# Side-chain changes in an antibody against a CENP-V/GFA domain-containing protein

How does an antibody hold a surface where oily side chains, backbone polar groups and charges lie close together? Covering nonpolar atoms is favorable, but burying a polar group without a partner costs energy. This site, spread over the strands and loops of a CENP-V/GFA domain-containing protein from Alphaproteobacteria, poses that problem. The structures and binding effects described here are all computed, not measured.

Target sequence, possibly a single domain: MSKAKTRHTGGCGCGAIRYRIDEAPLSSGICHCQTCRKVASAPTLPFVTFPVRTLVYEQGAPRAFASSKGVVRTFCGSCGSPLGYQNDADPGLIDIMTVSLDEPDEYHPTFHVWTSEKVSWDVICDNLPAHPKSRP

Starting antibody Fv: VH: QVQLQESGPGLVKPSETLSLTCAVSGYSVGGPYTWGWIRQPPGKGLEWIGSIFLGRITNYNPSLKSRVTISVDTSKNQFSLKLSSVTAADTAVYYCAGTEKILSGFENWGQGTLVTVSS VL: QSVLTQPPSVSAAPGQKVTISCSGSSSNIEKQAVSWYQQLPGTAPKRLIYDDDKRASGIPDRFSGSKSGTSATLGITGLQTGDEADYYCGTVDEDLIGVFGGGTKLEIK

Predicted structure:
């Protein structure tokens, strides 16, 4: 059994926002849904799921908006970096945008979600589970 | 269980700053709860003032935004409201409130405290 | 500015049913969850309904909520004299700015 890292740090592109999470991640995935693509202006949005209770903003504060029913997303108001996603259907959890973490290579995705909304030219070449919508 | 109690002066002079504190018990004010302030002028309806999440993420009523500050003091387990440059129109009962889910509205409310703005 | 409109008052006899409407817009009620609050005379508001149609803990099933398009409705059946209160709808907009309706006074004859 590997020793799980329990302190995770990250921030936005401009450095105005810094965060820390003091618990191990629960999962790591890649979302292909239209909303994630538009929010990120990218073909996918990779994310790491953590318990929200240990999230601390050590510098700055993101802005937040309600992107759909039961969903709040956070982003840097200075540079626009997407940072977080919370869904009321998954209470106590937050999805942190993987590439906003300081060491993103430590967070290998293990699945894809919403592949039914994937752009056609962004080809999946891994053998990971690919769910047409959310994970069951 | 989360309990909330407002405190502060009941009388504030025009042009001064209204300052209220909400004591939180049964939960850490720095935890993943959203804390808010709502006011109600006598005989009138409820007016949302603003909210704070994780001690830093604030949202303010645009009509009040230039005059409002909401902040958290984790050492005292309190959050506060400051409303600057008050007029008689700011006379109201002020409620503090809290919720685990801001999109589902406020779960817990204080008793309310009347603040009168008068010379 | 308020974007939620409620009738100023409604009245009914004990045992009857009433509905209280809340009219909003595509940027609030249509897209966001609606909550309902009861304010008994001289007291703080209490949440009755959240997420459009879910009763808060301890709220009897004669209180119900529904939403269609840009309009939400609170229903109260089996009216009791203790239901005489002010009722408010509430929601947030896309920027998490909260808003309440103007309130509806329920009078029990």
């Amino acid at each position: 059994m590997s020793k799980a890292k329990t302190r995770h740090t990250g921030g936005c592109g401009c450095g105005a926002i810094r965060y820390r999470i003091d618990e191990a991640p629960l999962s790591s995935g890649i979302c292909h849904c239209q909303t994630c693509r538009k929010v990120a202006s990218a073909p996918t949005l990779p994310f790491v799921t953590f318990p929200v209770r240990t999230l601390v903003y050590e510098q700055g504060a993101p802005r937040a908006f309600a992107s759909s029913k039961g969903v709040v997303r956070t982003f840097c108001g200075s540079c626009g970096s997407p940072l977080g996603y919370q869904n009321d259907a998954d209470p106590g959890l937050i999805d942190i945008m993987t590439v906003s973490l300081d060491e993103p290579d430590e967070y290998h995705p293990t699945f894809h979600v919403w592949t039914s909304e994937k752009v056609s030219w962004d080809v999946i070449c891994d053998n990971l589970p690919a769910h047409p919508k959310s994970r069951p | 269980q989360v309990q909330l109690q407002e405190s502060g002066p009941g009388l504030v002079k025009p042009s001064e700053t209204l300052s209220l504190t909400c004591a939180v018990s049964g939960y850490s004010v720095g935890g993943p709860y959203t804390w808010g302030w709502i006011r109600q002028p006598p005989g009138k309806g409820l007016e949302w003032i603003g909210s704070i999440f994780l001690g830093r993420i604030t949202n303010y009523n645009p009509s009040l935004k230039s005059r409002v500050t909401i902040s958290v003091d984790t050492s005292k387990n309190q959050f506060s409201l400051k409303l600057s440059s008050v007029t008689a129109a700011d006379t109201a009962v002020y409620y503090c409130a809290g919720t685990e889910k801001i999109l589902s509205g406020f779960e817990n409310w204080g008793q309310g405290t009347l603040v009168t703005v008068s010379s | 500015q308020s974007v939620l409109t409620q009738p100023p008052s409604v009245s009914a006899a004990p045992g009857q049913k009433v509905t209280i409407s809340c009219s909003g817009s595509s940027s609030n009620i249509e897209k966001q969850a609606v909550s309902w609050y009861q304010q008994l005379p001289g007291t703080a508001p209490k949440r009755l309904i959240y997420d459009d149609d879910k009763r808060a803990s301890g709220i009897p099933d004669r209180f119900s909520g529904s939403k269609s398009g840009t309009s939400a409705t609170l229903g109260i059946t089996g009216l009791q004299t203790g239901d005489e209160a002010d009722y408010y709808c509430g929601t947030v907009d896309e920027d998490l700015i909260g808003v309440f309706g103007g309130g509806t006074k329920l009078e029990i004859k």

Residues are numbered sequentially along each chain, not by an antibody convention. Each mutant is built from the best design so far and compared with it.

## Light-chain Leu96Phe

Q: What happens when light-chain Leu96, in CDR-L3, becomes phenylalanine?

A: The mutant is inferior by the score. Leucine rests against target Ala64, Phe65, Ala66 and Val72. The mutant cannot be placed reliably, so its contacts are unknown, but a rigid ring may be too bulky for this nonpolar patch.

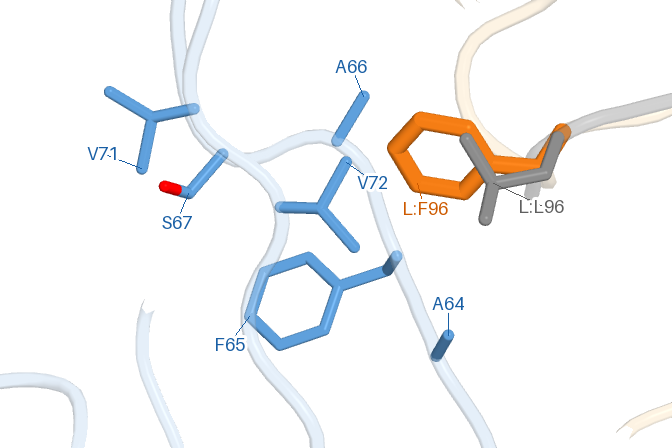
Light-chain Leu96Phe overlaid on the earlier pose near target Ala64, Phe65 and Val72, with the old side chain gray, the new one orange and the target blue. In every panel, a dashed line is a polar contact in that particular model; the discussion ignores those that don't recur across predictions.

## Heavy-chain Ile57Asn

Q: How does Ile57Asn fare in heavy-chain CDR-H2?

A: It is predicted to weaken binding. Isoleucine lies against the rings of target Tyr57 and Pro62, and the mutant's placement is uncertain. A polar amide probably gains too little from these rings to pay for shedding its water.

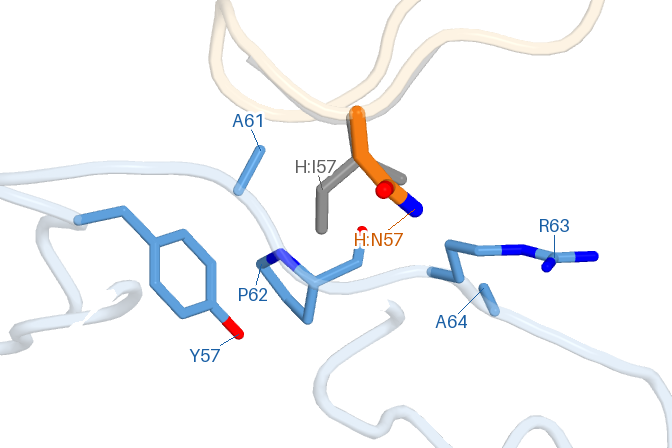
Heavy-chain Ile57Asn overlaid on the earlier pose near target Tyr57 and Pro62.

## Heavy-chain Leu54Glu/Ile57Leu

Q: What about heavy-chain Leu54Glu/Ile57Leu, both in CDR-H2?

A: The pair is inferior by the score and gives no dependable model. Heavy-chain Leu54 touches target Leu55, an unpromising neighbor for a carboxylate. Leucine at 57 stays nonpolar but branches differently. Either change could be responsible.

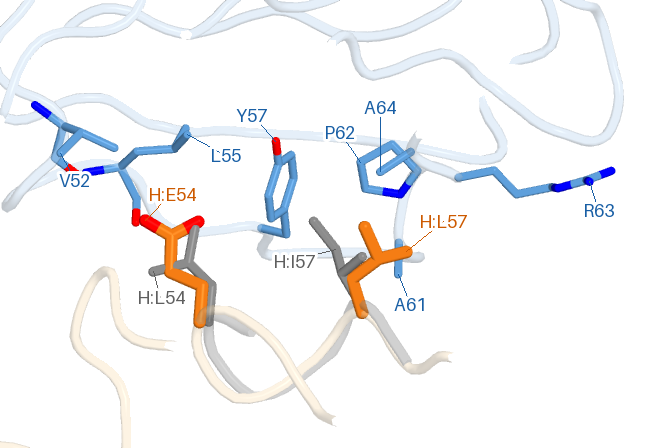
Heavy-chain Leu54Glu/Ile57Leu overlaid on the earlier pose near target Leu55, Tyr57 and Pro62.

## Heavy-chain Ile57Val with light-chain Leu96Asp

Q: What follows from heavy-chain Ile57Val with light-chain Leu96Asp?

A: Weaker binding is predicted, and the arrangement is unresolved. Valine has one carbon fewer to offer target Tyr57 and Pro62, while aspartate would bring charge to the patch around target Phe65. The charge seems the harsher change, though neither is tested alone.

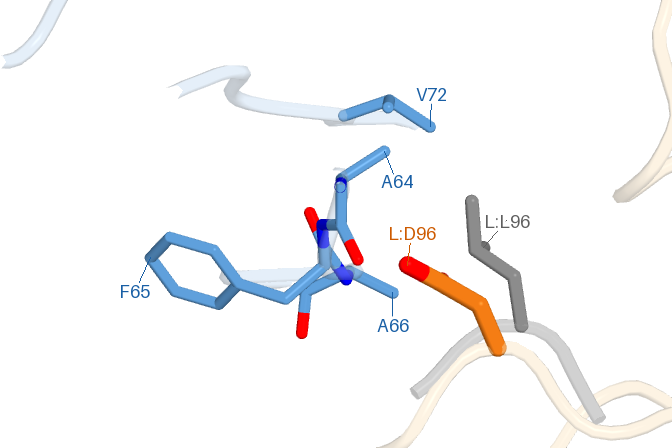
Light-chain Leu96Asp overlaid on the earlier pose near target Ala64, Phe65 and Val72.

## Heavy-chain Leu54Ala/Lys101Ser

Q: How do two shorter side chains, heavy-chain Leu54Ala/Lys101Ser, compare?

A: By the score, they are inferior. Leu54 reaches target Leu55, and Lys101 in CDR-H3 lies against target Asp88. No trustworthy pose emerges, but both replacements may fall short of those partners, and serine also gives up a positive charge beside an acid.

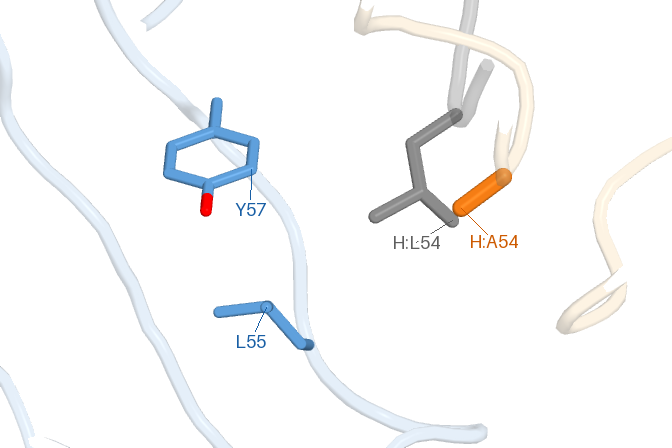
Heavy-chain Leu54Ala with target Leu55 and Tyr57.

## Heavy-chain Ile57Asn with light-chain Asp95Glu

Q: What does heavy-chain Ile57Asn do alongside light-chain Asp95Glu in CDR-L3?

A: This mutant is predicted to weaken binding. Light-chain Asp95 only grazes target Ala64, and the new contacts cannot be read with confidence. Asparagine is already unfavorable alone, so the result says little about glutamate.

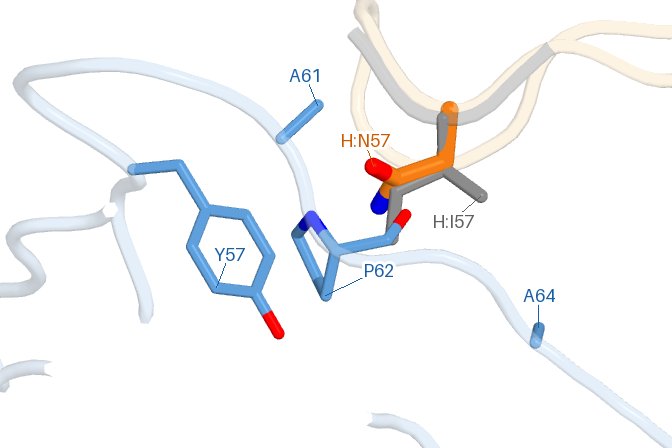
Heavy-chain Ile57Asn overlaid on the earlier pose near target Tyr57, Pro62 and Ala64.

## Light-chain Glu94Ala

Q: What is the effect of Glu94Ala in light-chain CDR-L3?

A: It is superior by the score and becomes the best design so far. The hydrogen bond to target Ala66 runs from backbone to backbone, so alanine keeps it. Elsewhere, heavy-chain Arg56 stops packing against target Ala61. The contacts do not explain the gain, though removing an unpartnered charge may help.

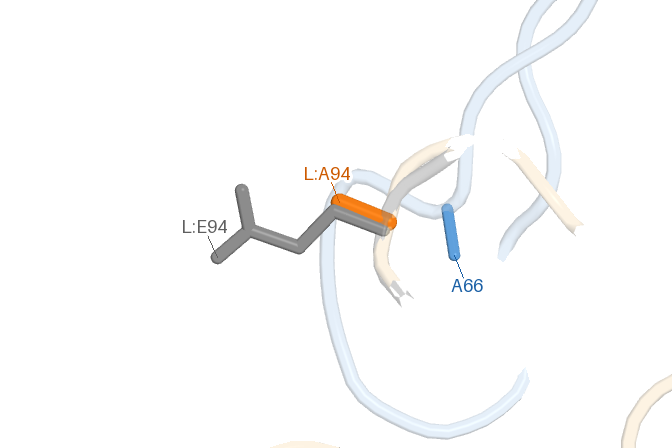
Light-chain Glu94Ala with target Ala66.

## Heavy-chain Ile57Gly with light-chain Asp95Leu

Q: Where does heavy-chain Ile57Gly with light-chain Asp95Leu lead?

A: It is predicted to weaken binding greatly, and the model is unreliable. Glycine leaves no side chain to cover target Tyr57 and Pro62 and may loosen CDR-H2. Leucine, replacing an aspartate at the fringe of target Ala64, could share the blame.

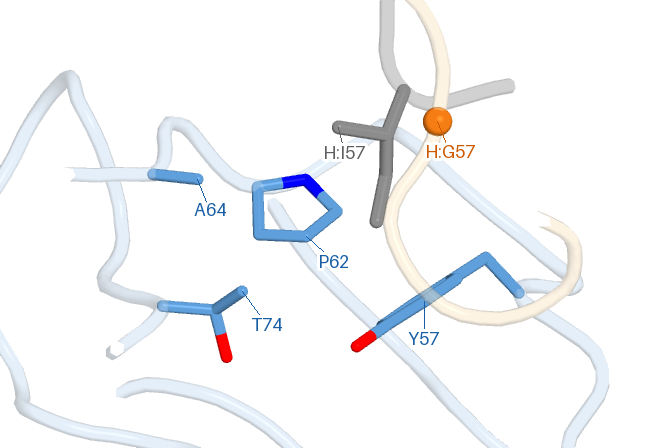
Heavy-chain Ile57Gly with target Tyr57, Pro62 and Ala64.

## Heavy-chain Leu54Ser/Leu103Arg

Q: What if two leucines turn polar, as in heavy-chain Leu54Ser/Leu103Arg?

A: The mutant is far inferior by the score, with no clear binding geometry. Leu103 in CDR-H3 nestles against target Gly70, Val71 and Val72, which offer arginine no countercharge. Serine also strips a nonpolar side chain from CDR-H2, so both changes may hurt.

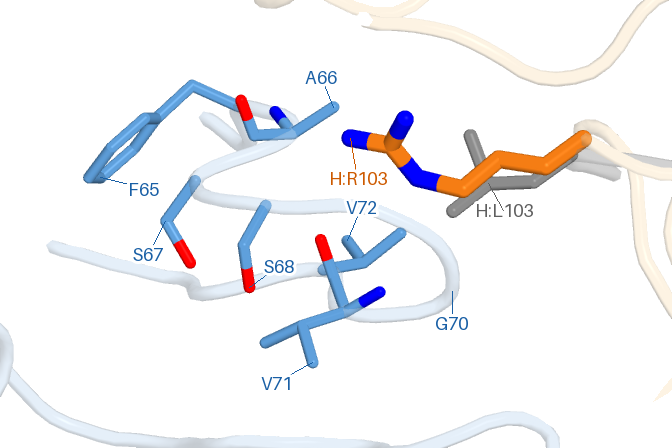
Heavy-chain Leu103Arg overlaid on the earlier pose near target Gly70, Val71 and Val72.

## Heavy-chain Phe53Ser with light-chain Gln32Tyr

Q: How does heavy-chain Phe53Ser in CDR-H2 combine with light-chain Gln32Tyr in CDR-L1?

A: The pair is predicted to strengthen binding and is carried forward. Where glutamine merely brushes target Ala66 and Ser68, tyrosine packs against both and hydrogen-bonds to the Ala66 backbone. Serine gives up phenylalanine's contact with target Gln86.

Heavy-chain Ile102 gains target Val72 and a backbone hydrogen bond to Asp88, and heavy-chain Leu103 reaches Ala66. Heavy-chain Pro32 and Leu54 lose target Arg53 and Leu55, respectively. Tyrosine, combining a broad ring with a hydroxyl, is a plausible but unisolated cause of the gain.

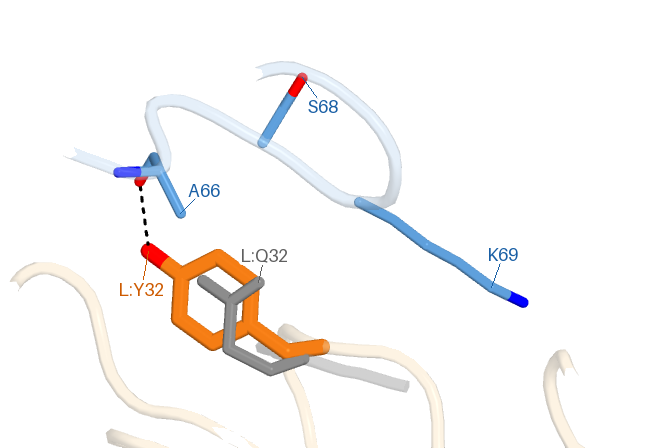
Light-chain Gln32Tyr with target Ala66, Ser68 and Lys69.

## Light-chain Tyr32Gly/Ala94Glu

Q: What results from light-chain Tyr32Gly/Ala94Glu?

A: Much weaker binding is predicted, without a credible pose. Glycine cannot supply tyrosine's ring or hydroxyl near target Ala66 and Ser68, and glutamate undoes an earlier favorable change. Both probably contribute.

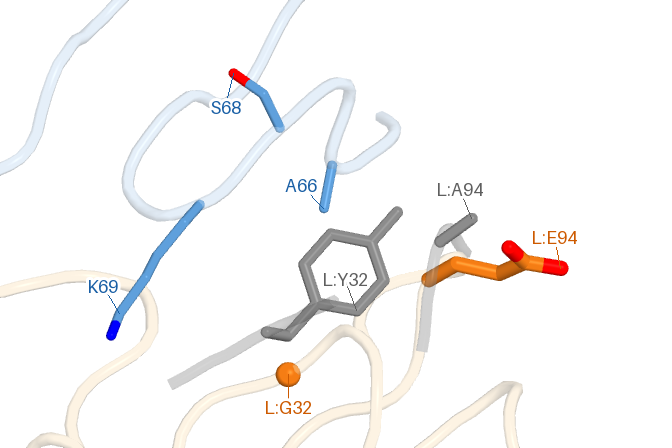
Light-chain Tyr32Gly/Ala94Glu with target Ala66, Ser68 and Lys69.

## Heavy-chain Leu54Arg/Lys101Leu

Q: How does the design respond to heavy-chain Leu54Arg/Lys101Leu?

A: It becomes far inferior by the score, and its position on the target is doubtful. Leu54 now lies against target Val52 and Tyr57, while Lys101 still adjoins target Asp88. The changes would put charge on a largely nonpolar surface and hydrocarbon beside an acid, both likely mismatches.

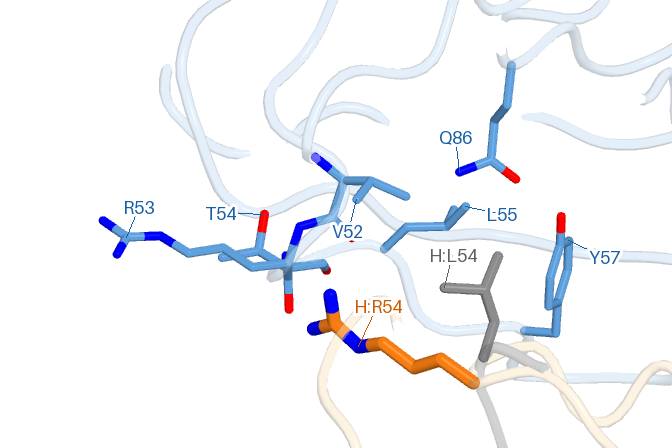
Heavy-chain Leu54Arg overlaid on the earlier pose near target Val52, Leu55 and Tyr57.

## Heavy-chain Thr34Ser with light-chain Leu96Ile

Q: What comes of heavy-chain Thr34Ser in CDR-H1 with light-chain Leu96Ile?

A: This mutant is superior by the score, and both changes stay. Neither threonine nor serine touches the target consistently. Isoleucine keeps target Ala64, Phe65 and Val72 but loses Ala66. Heavy-chain Ile102 loses Val72, and both it and heavy-chain Leu103 lose backbone hydrogen bonds to Asp88.

These losses leave the improvement unexplained. Unlike phenylalanine or aspartate, however, isoleucine preserves both the size and the oily character of leucine.

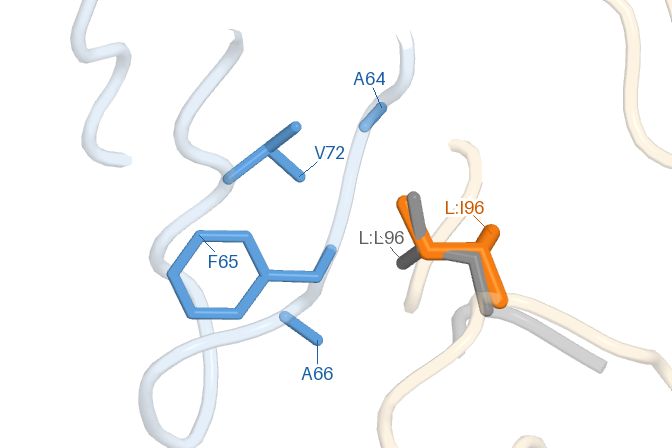
Light-chain Leu96Ile with target Ala64, Phe65, Ala66 and Val72.

## Heavy-chain Ser53Phe/Gly55Ser

Q: What does heavy-chain Ser53Phe/Gly55Ser do in CDR-H2?

A: It is predicted to strengthen binding and becomes the best design so far. Serine at 53 has no lasting contact, whereas the restored phenylalanine meets target Ala64 and Val72 instead of its former partner, Gln86. Position 55 makes no consistent contact before or after.

In the heavy chain, Glu100 gains target Pro91, Lys101 hydrogen-bonds to the Asp88 backbone and Ile102 regains Val72, while Leu54 loses Val52 and Arg56 stops packing against Tyr57. The ring may fill a nonpolar gap, though Ser55 could also shape the loop. The earlier gain with Phe53Ser therefore need not mean that serine helped.

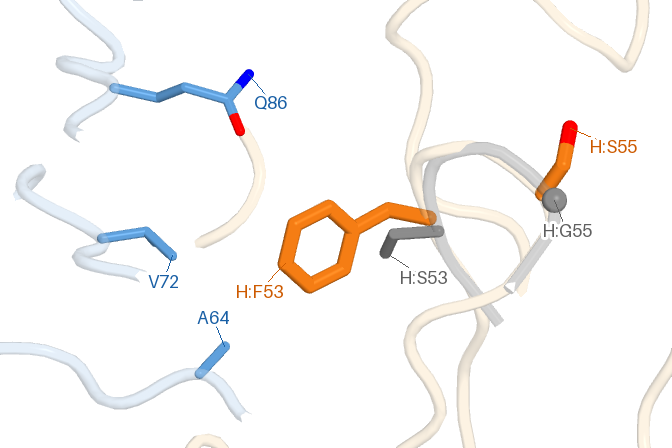
Heavy-chain Ser53Phe/Gly55Ser with target Ala64, Val72 and Gln86.

## Heavy-chain Glu100Asp/Ile102Phe

Q: How does heavy-chain Glu100Asp/Ile102Phe perform in CDR-H3?

A: The score marks it as inferior. The shorter aspartate loses target Pro91. Phenylalanine keeps Val72 and the backbone hydrogen bond to Asp88 and adds Gln86, while light-chain Asp51 gains a salt bridge to target Lys69. Lost reach or a crowded ring may outweigh these additions, but the contacts do not settle it.

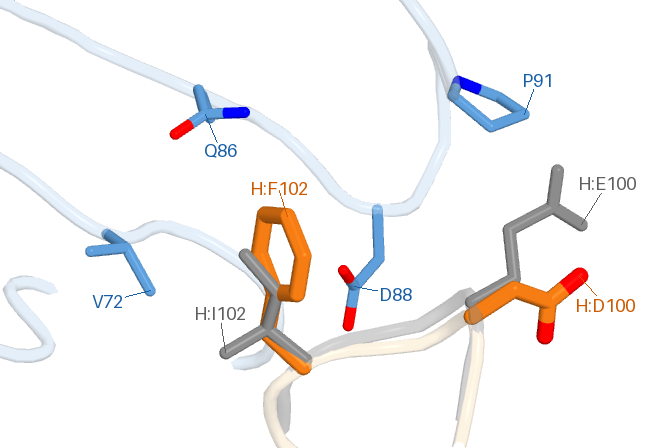
Heavy-chain Glu100Asp/Ile102Phe with target Val72, Gln86, Asp88 and Pro91.

## Heavy-chain Pro32Gly/Phe53Leu

Q: What happens with heavy-chain Pro32Gly/Phe53Leu, spanning CDR-H1 and CDR-H2?

A: The pair is predicted to weaken binding sharply. Proline packs against target Val52, which glycine hardly reaches. Leucine loses target Ala64 and only skims Val72. Heavy-chain Lys101 and Ile102 lose their hydrogen bonds to target Asp88, and Ile102 leaves Val72. Trading rigid proline for flexible glycine may unsettle neighboring loops, though the changes are not separated.

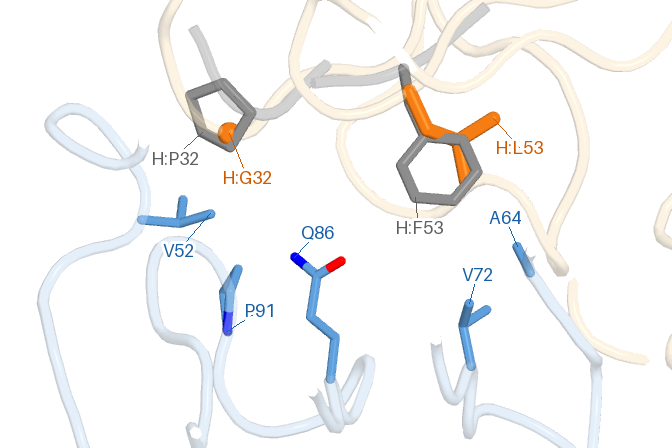
Heavy-chain Pro32Gly/Phe53Leu with target Val52, Ala64 and Val72.

## Heavy-chain Phe53Leu/Arg56Ser

Q: And heavy-chain Phe53Leu/Arg56Ser?

A: It is about level by the score and is not adopted. Leucine gives up target Ala64 and Val72 and just brushes Gln86. Arginine grazes target Tyr57, Gly60 and Ala61, and serine grazes Tyr57 and Ala61. Heavy-chain Leu54 gains Val52 and heavy-chain Ile102 gains Gln86, perhaps compensating. Since Phe53Leu is tolerated here, Pro32Gly looks the likelier cause of the preceding loss, although the pairing may matter.

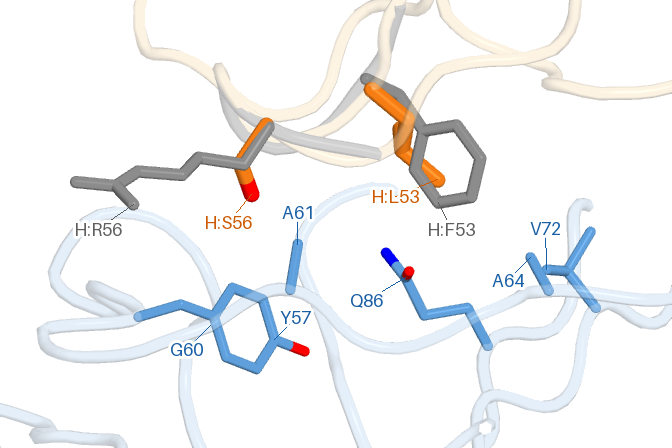
Heavy-chain Phe53Leu/Arg56Ser with target Tyr57, Ala61, Ala64, Val72 and Gln86.

## The resulting design

The overall best is the mutant obtained with heavy-chain Ser53Phe/Gly55Ser. Relative to the start, it carries heavy-chain Thr34Ser/Gly55Ser and light-chain Gln32Tyr/Glu94Ala/Leu96Ile. It is far superior by the score, and its interface is predicted with confidence.

Final sequence: VH: QVQLQESGPGLVKPSETLSLTCAVSGYSVGGPYSWGWIRQPPGKGLEWIGSIFLSRITNYNPSLKSRVTISVDTSKNQFSLKLSSVTAADTAVYYCAGTEKILSGFENWGQGTLVTVSS VL: QSVLTQPPSVSAAPGQKVTISCSGSSSNIEKYAVSWYQQLPGTAPKRLIYDDDKRASGIPDRFSGSKSGTSATLGITGLQTGDEADYYCGTVDADIIGVFGGGTKLEIK

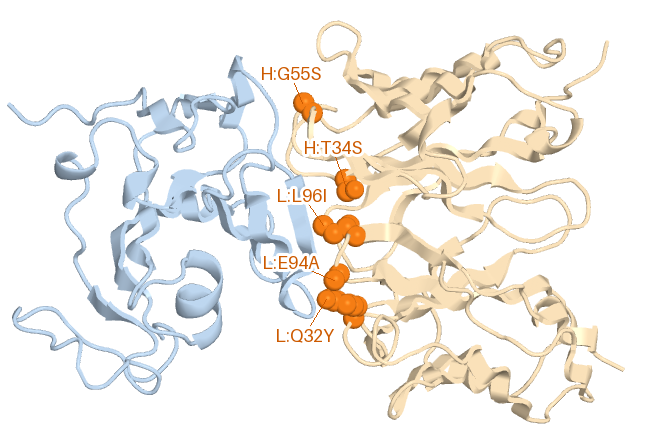
The final complex, with the target pale blue, the antibody pale orange and side chains that differ from the start as orange spheres.

## What this target wants from a binder

The predictions favor nonpolar cover over the target stretch from Ala64 to Val72, supplied by light-chain Ile96 and heavy-chain Phe53, Ile102 and Leu103, although the ring at 53 is not always essential. Beside it, they favor heavy-chain Leu54 and Ile57 against target Tyr57, with Ile57 also covering Pro62, and heavy-chain Pro32 against Val52.

The favored hydrogen bonds largely involve backbone. Target Ala66 pairs with light-chain Tyr32 and with the backbone of light-chain 94, where alanine outperforms glutamate. Target Asp88 bonds with heavy-chain residues 101 to 103, and heavy-chain Glu100 is long enough to reach Pro91. Light-chain Asp52 keeps its salt bridge to target Lys69 but is never varied.

The predictions argue most directly against phenylalanine at light-chain 96 and asparagine at heavy-chain 57. Paired changes also suggest avoiding charge at light-chain 96 or heavy-chain 54 and 103, loss of heavy-chain Lys101, and glycine in place of a side chain that packs against the target.